The target is an NB-ARC domain protein from Enterobacteriaceae.

Target sequence: MERSHDLKFNNNQNEKCLNKVLSFFSEKDTNLIVVIIGPSGSGKTLLAKRALIDGLFISPDEPIANEEFIQSLSNKDIIIDDVVLFDVRNMLKYVLQSLASGRKVILTGRPEDESLYQKLLLNLPKEISPLFIKLAGENSLYL

Starting minibinder sequence: DEESEDTIREELRAMLAEKAYNFEQMLEMLDADDEDDDEDLIEAFKSLLISIANRRFADFFGDPEELLEYIKEAAAEEFDDAEAEQ

Backbone model:
Amino acid sequence: MERSHDLKFNNNQNEKCLNKVLSFFSEKDTNLIVVIIGPSGSGKTLLAKRALIDGLFISPDEPIANEEFIQSLSNKDIIIDDVVLFDVRNMLKYVLQSLASGRKVILTGRPEDESLYQKLLLNLPKEISPLFIKLAGENSLYL
Amino acid sequence: DEESEDTIREELRAMLAEKAYNFEQMLEMLDADDEDDDEDLIEAFKSLLISIANRRFADFFGDPEELLEYIKEAAAEEFDDAEAEQ
């Protein structure tokens, strides 16, 4: 009775996931990397931007700084959005450089990319344990 | 509780060898058209791995500078060995 449409439910899911991500980052100084998996329209980019407000945003659809420019901004957390459309080698390089500097990283991807992220992050030292967030696909959540 | 220095060195080497091997295997899965990019990736991963190993094993060595140099040398050797196996 009280909630009647999917828009309110998706906002609650995004808020719960945001709190989980923020809690993860605050619990230990080695909690540095989060992977947000979700289909198109699930809110994964919004969640990433809310969790790392001042983070450097890297995506295929935005002006992309070259590697020298990104390295010159080394004091920032990073968000790498939709890695399938991004060079995986450059993504991994940015991730490793940020983690070595103690900076936070959020990766977003689609469900078909989850196994790639699992393989890539399996090699991290055990102290750097990633958090995976899976967002439900709600195509009717067109906002 | 009092682990021998040899046992700690063995544990450190095993961790470095495992991570170097697994990282090289991962690089094989990536597009290898540009092997020059792999050197940057290997150095980035070595830096992370050295930092973590130094923190994990700090309490078992008396001289922090000696530990760091040992880890750097060991990591270089294990990554060279992993590349040779590929």
């Amino acid at each position: 009775m009280e909630r009647s449409h999917d828009l309110k439910f998706n906002n609650n899911q995004n808020e719960k996931c945001l709190n989980k991500v923020l809690s993860f980052f605050s619990e230990k100084d080695t909690n540095l990397i989060v992977v947000i998996i979700g289909p198109s329209g699930s809110g994964k980019t919004l969640l990433a931007k809310r969790a790392l407000i001042d983070g450097l945003f890297i995506s295929p659809d935005e002006p992309i700084a070259n590697e020298e420019f990104i390295q010159s901004l080394s004091n920032k957390d990073i968000i790498i959005d939709d890695v399938v459309l991004f060079d995986v080698r450059n993504m991994l390089k940015y991730v490793l450089q940020s983690l070595a500097s103690g900076r936070k990283v959020i990766l977003t991807g689609r469900p078909e990319d989850e196994s790639l992220y699992q393989k890539l992050l399996l090699n991290l030292p055990k102290e750097i344990s990633p958090l995976f967030i899976k967002l439900a696909g709600e195509n009717s959540l067109y906002l | 509780d009092e682990e021998s220095e040899d046992t700690i060195r063995e544990e450190l080497r095993a961790m470095l060898a495992e991570k170097a091997y697994n990282f090289e295997q991962m690089l094989e899965m990536l597009d290898a058209d540009d092997e020059d990019d792999d050197e940057d990736l290997i150095e980035a991963f070595k830096s992370l791995l050295i930092s973590i190993a130094n923190r994990r094993f700090a309490d078992f060595f008396g001289d922090p500078e000696e530990l760091l140099e040992y880890i750097k040398e060991a990591a270089a050797e294990e990554f060279d060995d992993a590349e040779a196996e590929q």

Nothing here is measured: all structures and outcomes are computed predictions.

## Round 1

What does the swap F45Y do in the binder's second helix?

It is predicted to boost binding. Phe45 rests against the target's Leu96 and Asn123, and tyrosine keeps both contacts while adding a hydrogen bond to the Asn123 backbone. The gain probably comes from giving a ring that already fits a hydroxyl group with a partner in reach. F45Y is carried forward.

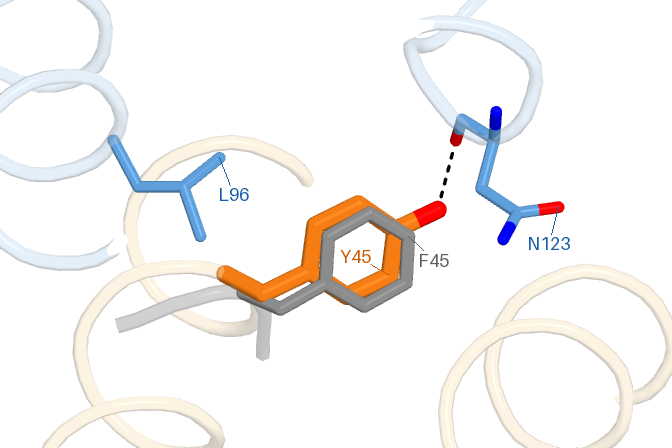
F45Y with the target's Leu96 and Asn123, showing the old side chain in gray, the new one in orange and target residues in blue. Here and below, any dashes link polar atoms that lie close in one sampled model; the text counts only contacts that most of the models share.

## Round 2

How does the binder fare with L27Q/L48V, a swap in each of its first two helices?

It ranks far worse than the best design so far and cannot be placed reliably on the target. The binder's Leu27 had made a backbone hydrogen bond to target Arg89, while its Leu48 sat among the target's Leu99, Ala100, Pro125 and Ile128. Valine may be too short for that hydrophobic patch, but either swap could be responsible. Neither is kept.

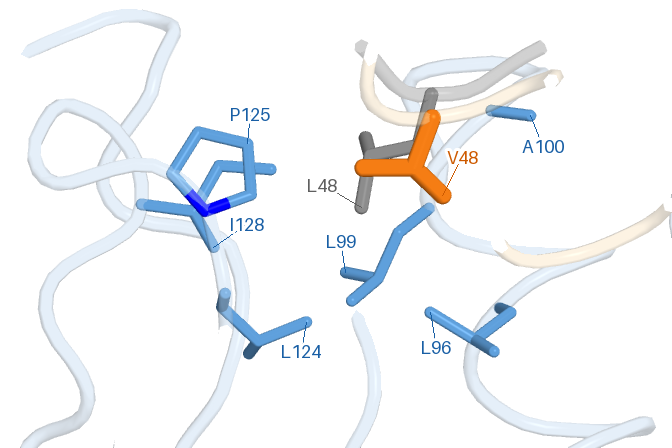
L48V among the target's Leu96, Leu99, Ala100, Leu124, Pro125 and Ile128.

## Round 3

What about K19S/D34Y, in the binder's first helix and the following loop?

The ranking hardly moves, and the pair is set aside. Binder Lys19 only grazes the target's Asn123, Leu124 and Pro125, and serine grazes just Pro125. Binder Asp34 has no lasting contact, and tyrosine merely brushes target Arg89. Other contacts come and go, but these two positions seem peripheral.

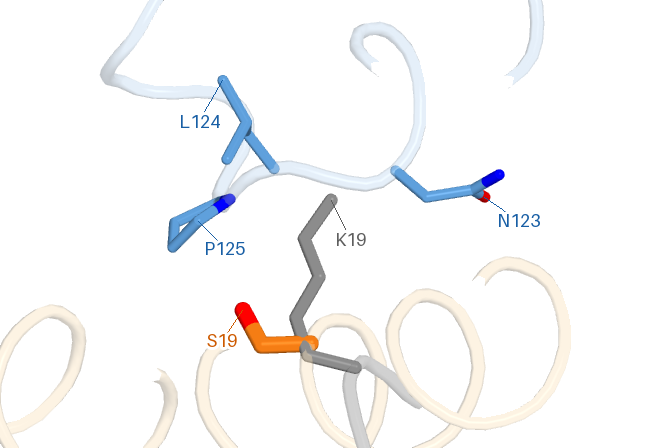
K19S beside the target's Asn123, Leu124 and Pro125.

## Round 4

What happens when Y45L replaces the binder's aromatic ring with a branched side chain?

Predicted binding weakens sharply, so Tyr45 stays. Leucine still meets the target's Leu96 but loses both the packing and the hydrogen bond with Asn123. The binder's Phe23 picks up contacts with that asparagine, evidently without making up the loss. Hydrophobic character alone seems insufficient at position 45.

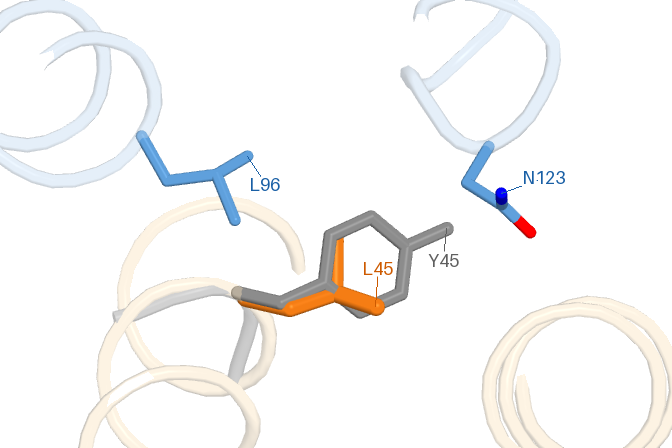
Y45L with the target's Leu96 and Asn123.

## Round 5

How does I52Q, a polar swap in the binder's second helix, compare?

It ranks about the same and is not adopted. Isoleucine lies against the target's Pro125, Glu127 and Ile128, and glutamine retains the contacts with Pro125 and Ile128. Its methylene groups may supply enough nonpolar surface for this spot.

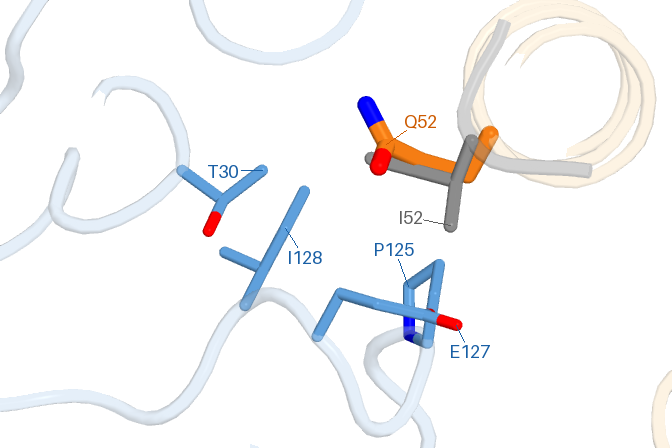
I52Q near the target's Thr30, Pro125, Glu127 and Ile128.

## Round 6

What comes of L30E/A44V, in the binder's loop and second helix?

The design is predicted to bind far worse, with no dependable arrangement of the complex, and both swaps are dropped. Binder Leu30 had leaned on the target's Arg89 and Leu120, and binder Ala44 on target Leu96. Glutamate puts a charge where nonpolar packing was, and valine is less suited to a helix than alanine. Either could contribute.

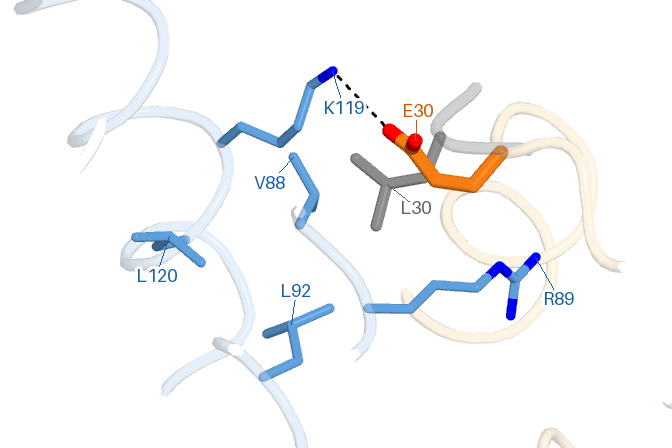
L30E near the target's Val88, Arg89, Leu92, Lys119 and Leu120.

## Round 7

What does the longer, more flexible side chain of L48M do?

It is predicted to diminish binding greatly, and the binder keeps Leu48. Methionine preserves the contacts with the target's Leu99, Ala100, Pro125 and Ile128 and also reaches Leu96 and Leu124. The contacts alone do not explain the drop, though leucine's compact shape may fit better, and a flexible chain costs more to hold still.

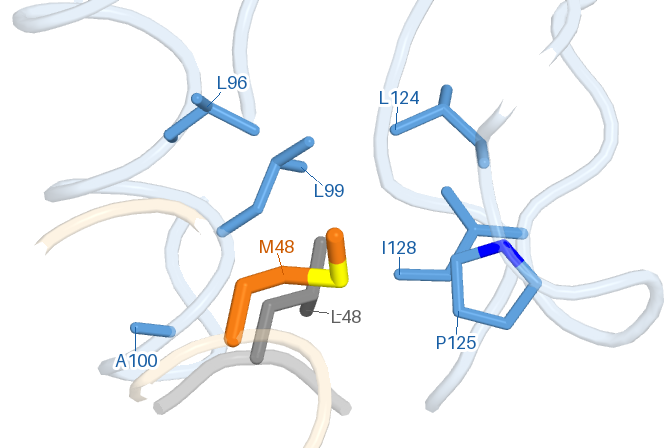
L48M among the target's Leu96, Leu99, Ala100, Leu124, Pro125 and Ile128.

## Round 8

Where does D38L/S47N, within the binder's second helix, leave the design?

It ranks far worse and is discarded. Replacing binder Asp38 removes a salt bridge to target Arg89, and leucine finds no steady partner. The backbone hydrogen bond from binder Leu27 to that arginine also goes. At binder position 47, asparagine only skims target Ala100, as serine did. A looser hold on Arg89 is a possible cause, but the two swaps are not separated.

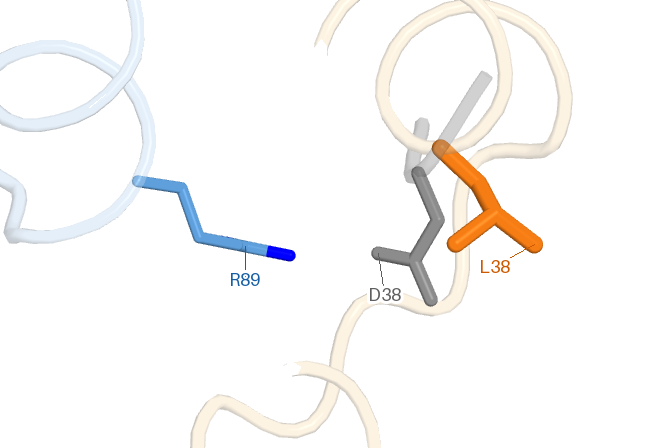
D38L beside the target's Arg89.

## Round 9

What if L48Y puts an aromatic ring in the middle of the binder's second helix?

Binding is predicted to be much weaker, so Leu48 remains. Like methionine, tyrosine adds the target's Leu96 and Leu124 to the contacts leucine already makes. Together the two results suggest that this hydrophobic patch selects for shape, and that touching more residues need not mean fitting better.

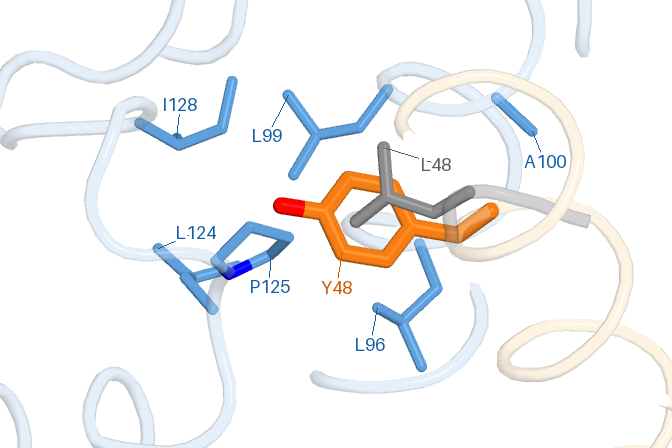
L48Y among the target's Leu96, Leu99, Ala100, Leu124, Pro125 and Ile128.

## Round 10

How does the binder respond to Y45Q/R56H, both in its second helix?

It ranks far worse, its position on the target becomes uncertain, and neither swap is kept. Glutamine removes the ring that lay against the target's Leu96 and Asn123. Histidine, shorter and mostly neutral, replaces an arginine that formed a salt bridge with target Glu127 while lying against the like-charged Lys126. Both losses could matter.

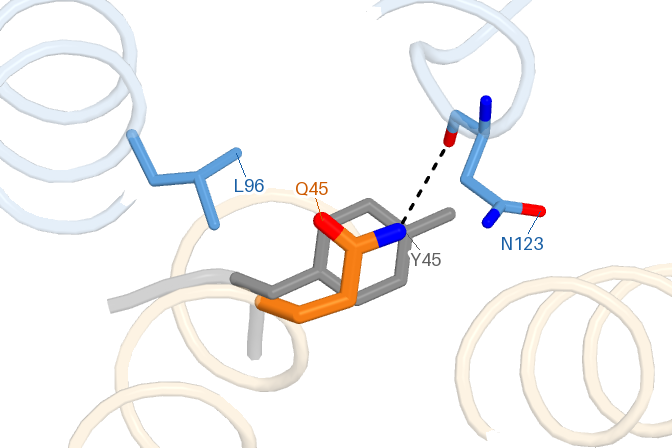
Y45Q with the target's Leu96 and Asn123.

## Round 11

What follows when D38G/L49G strips two side chains from the binder's second helix?

Predicted binding is essentially unchanged, and the best design so far stands. The binder loses Asp38's salt bridge to target Arg89 and Leu49's contact with target Pro125, along with some first-helix contacts. Meanwhile its Glu18 and Lys19 form salt bridges with the target's Lys126 and Glu127, respectively. These may compensate, so the result does not show that the removed side chains are idle.

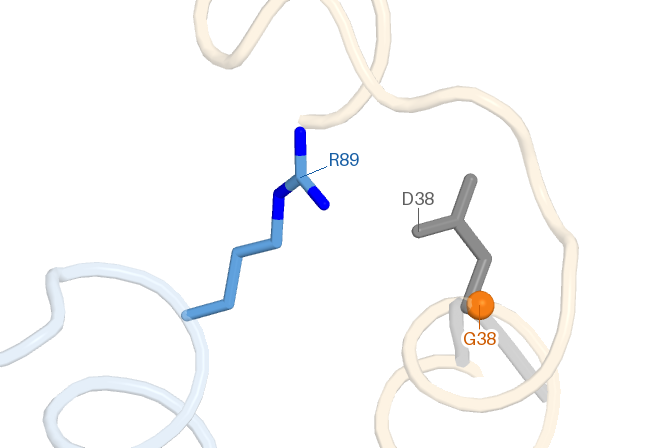
D38G beside the target's Arg89.

## Round 12

What is the effect of F23L in the binder's first helix?

The swap is predicted to weaken binding severely and is dropped. Phe23 reaches the target's Leu96, whereas leucine makes no lasting contact with the target. New contacts from the binder's Asn22, Met26 and Met29 do not rescue the ranking. The ring's reach seems necessary to cover this hydrophobic surface.

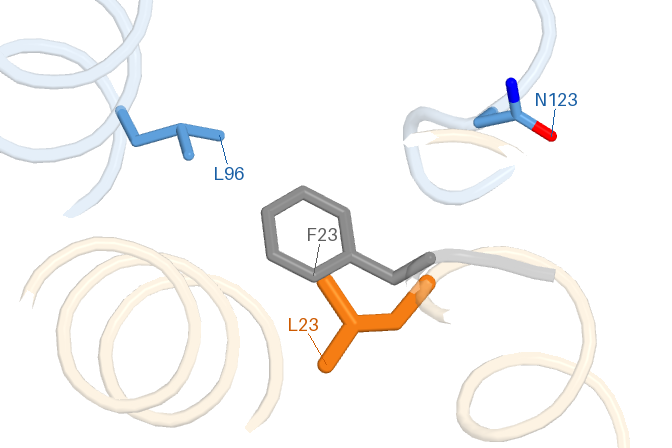
F23L near the target's Leu96 and Asn123.

## Round 13

How does D37K/Y45H play out in the binder's second helix?

It ranks far worse, yields no trustworthy model of the complex, and is not retained. Binder Asp37 had no steady contact, but lysine may bring positive charge near the target's Arg89 and Lys93. Histidine is smaller and more polar than tyrosine and may not bridge the target's Leu96 and Asn123 as well. The blame cannot be assigned to one swap.

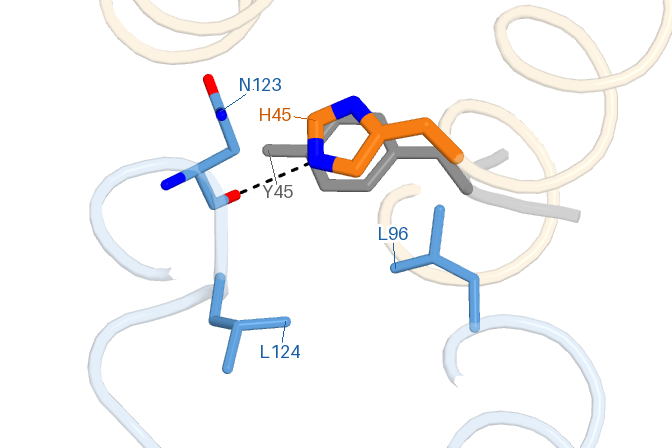
Y45H with the target's Leu96, Asn123 and Leu124.

## Round 14

What does N22W/L49M change across the binder's first two helices?

This design is predicted to bind much worse and is set aside. Tryptophan only brushes target Asn123, as asparagine did, and methionine sits against target Pro125, as leucine did. The unchanged contacts offer no explanation.

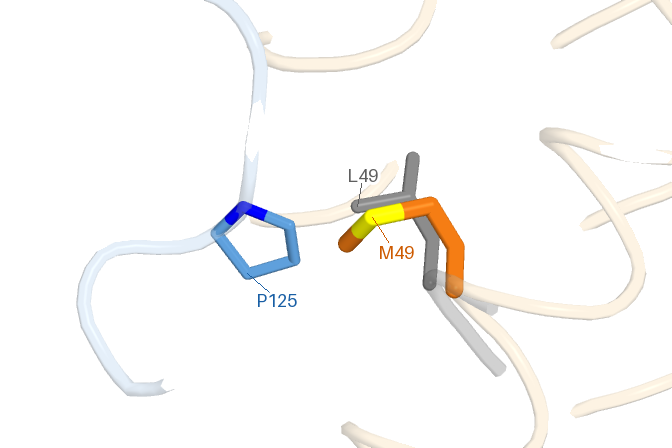
L49M beside the target's Pro125.

## Round 15

And L27V/D40E, which keeps each binder residue in its chemical class?

The pair ranks far worse and goes no further. In the second helix, glutamate preserves Asp40's salt bridge to target Lys93. In the first, Leu27's backbone hydrogen bond to target Arg89 fades to a glancing contact. Valine may disturb the helix, but the lost bond is an incomplete explanation, since it also disappears in rounds 3 and 11 without a net penalty.

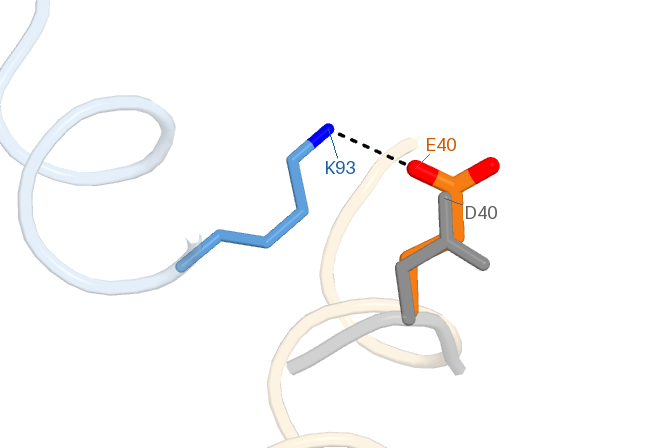
D40E beside the target's Lys93.

## Round 16

What happens when A44E adds a charge to the binder's second helix?

Predicted binding diminishes steeply, and the swap is rejected. Glutamate keeps alanine's contact with target Leu96 and adds packing and a hydrogen bond with target Gln97, while binder Leu49 loses touch with target Pro125. Partly burying a charge beside a leucine may cost more than the hydrogen bond returns.

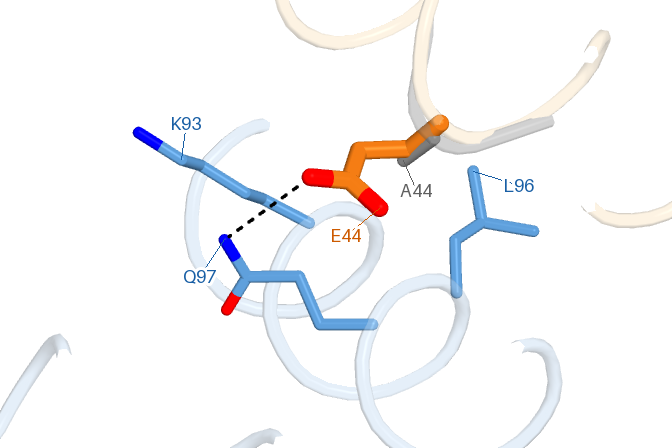
A44E with the target's Lys93, Leu96 and Gln97.

## Round 17

How does A44L/I52V, enlarging one side chain and trimming another in the binder's second helix, fare?

It is predicted to strengthen binding, and both swaps join the best design so far. Where alanine met only the target's Leu96, leucine also lies against Lys93 and Gln97. Valine keeps isoleucine's contacts with the target's Pro125, Glu127 and Ile128. Among other shifts, binder Phe23 gains target Asn123, and the backbone hydrogen bond to target Arg89 passes from binder Leu27 to Ala32. Broader, uncharged packing at position 44 is a plausible cause, though neither swap is tested alone.

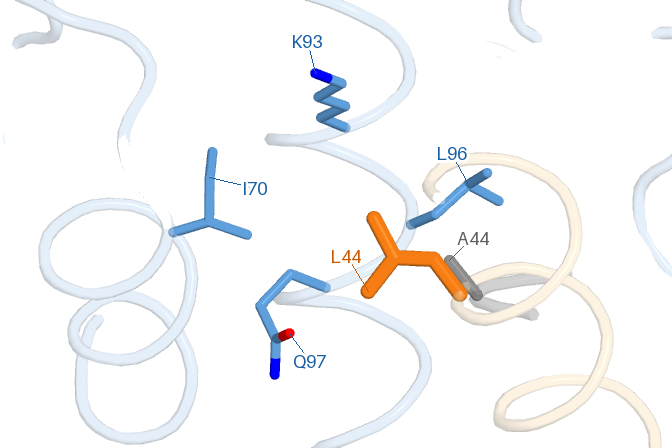
A44L with the target's Ile70, Lys93, Leu96 and Gln97.

## Round 18

What does D38W do near the start of the binder's second helix?

It ranks worse, so Asp38 stays. Tryptophan gives up the salt bridge to target Arg89 and makes no steady contact of its own, and binder Ala32 loses its backbone hydrogen bond to the same arginine. A small acid appears to suit this spot better than a bulky hydrophobic group.

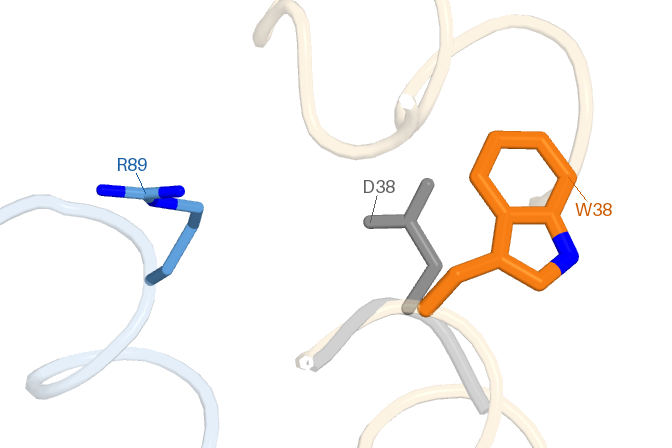
D38W beside the target's Arg89.

## What does this target want from a binder?

The best design overall comes from round 17. It carries A44L/F45Y/I52V and ranks far better than the start.

Final sequence: DEESEDTIREELRAMLAEKAYNFEQMLEMLDADDEDDDEDLIELYKSLLISVANRRFADFFGDPEELLEYIKEAAAEEFDDAEAEQ

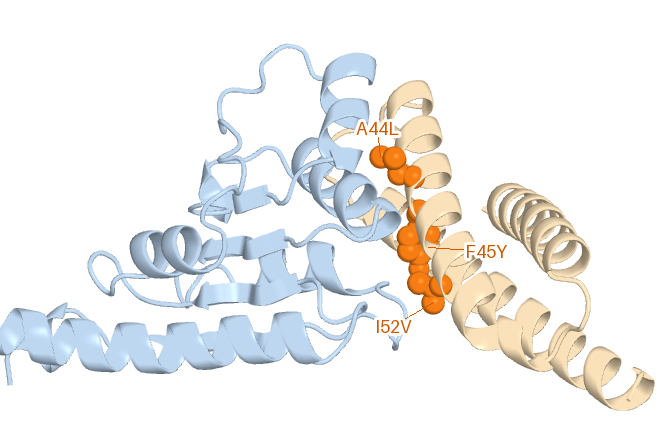
The final complex, with the target in pale blue, the binder in pale orange and the side chains changed by A44L/F45Y/I52V as orange spheres.

The predictions favor a closely fitted hydrophobic core against the target helix bearing Leu92, Leu96, Leu99 and Ala100 and the loop from Asn123 to Ile128. On the binder, that means phenylalanine at 23, leucine at 48, and tyrosine at 45, which both packs and hydrogen bonds to the target backbone. The binder's Met26, Leu30 and Leu41 add packing, although none is varied alone. Leucine at 44 is favored together with valine at 52, a position that also tolerates glutamine.

Around this core, the modelled interface pairs opposite charges. The binder's Asp37, Asp38 and Asp40 face the target's Arg89 and Lys93, while its Arg55 and Arg56 meet the target's Asp29 and Glu127, respectively.

The predictions argue against trading the binder's rings at 23 or 45 for leucine, placing methionine or tyrosine at 48, putting glutamate at 44, or adding hydrophobic bulk at 38. They favor side chains that match the local shape and polarity over ones that simply touch more of the target.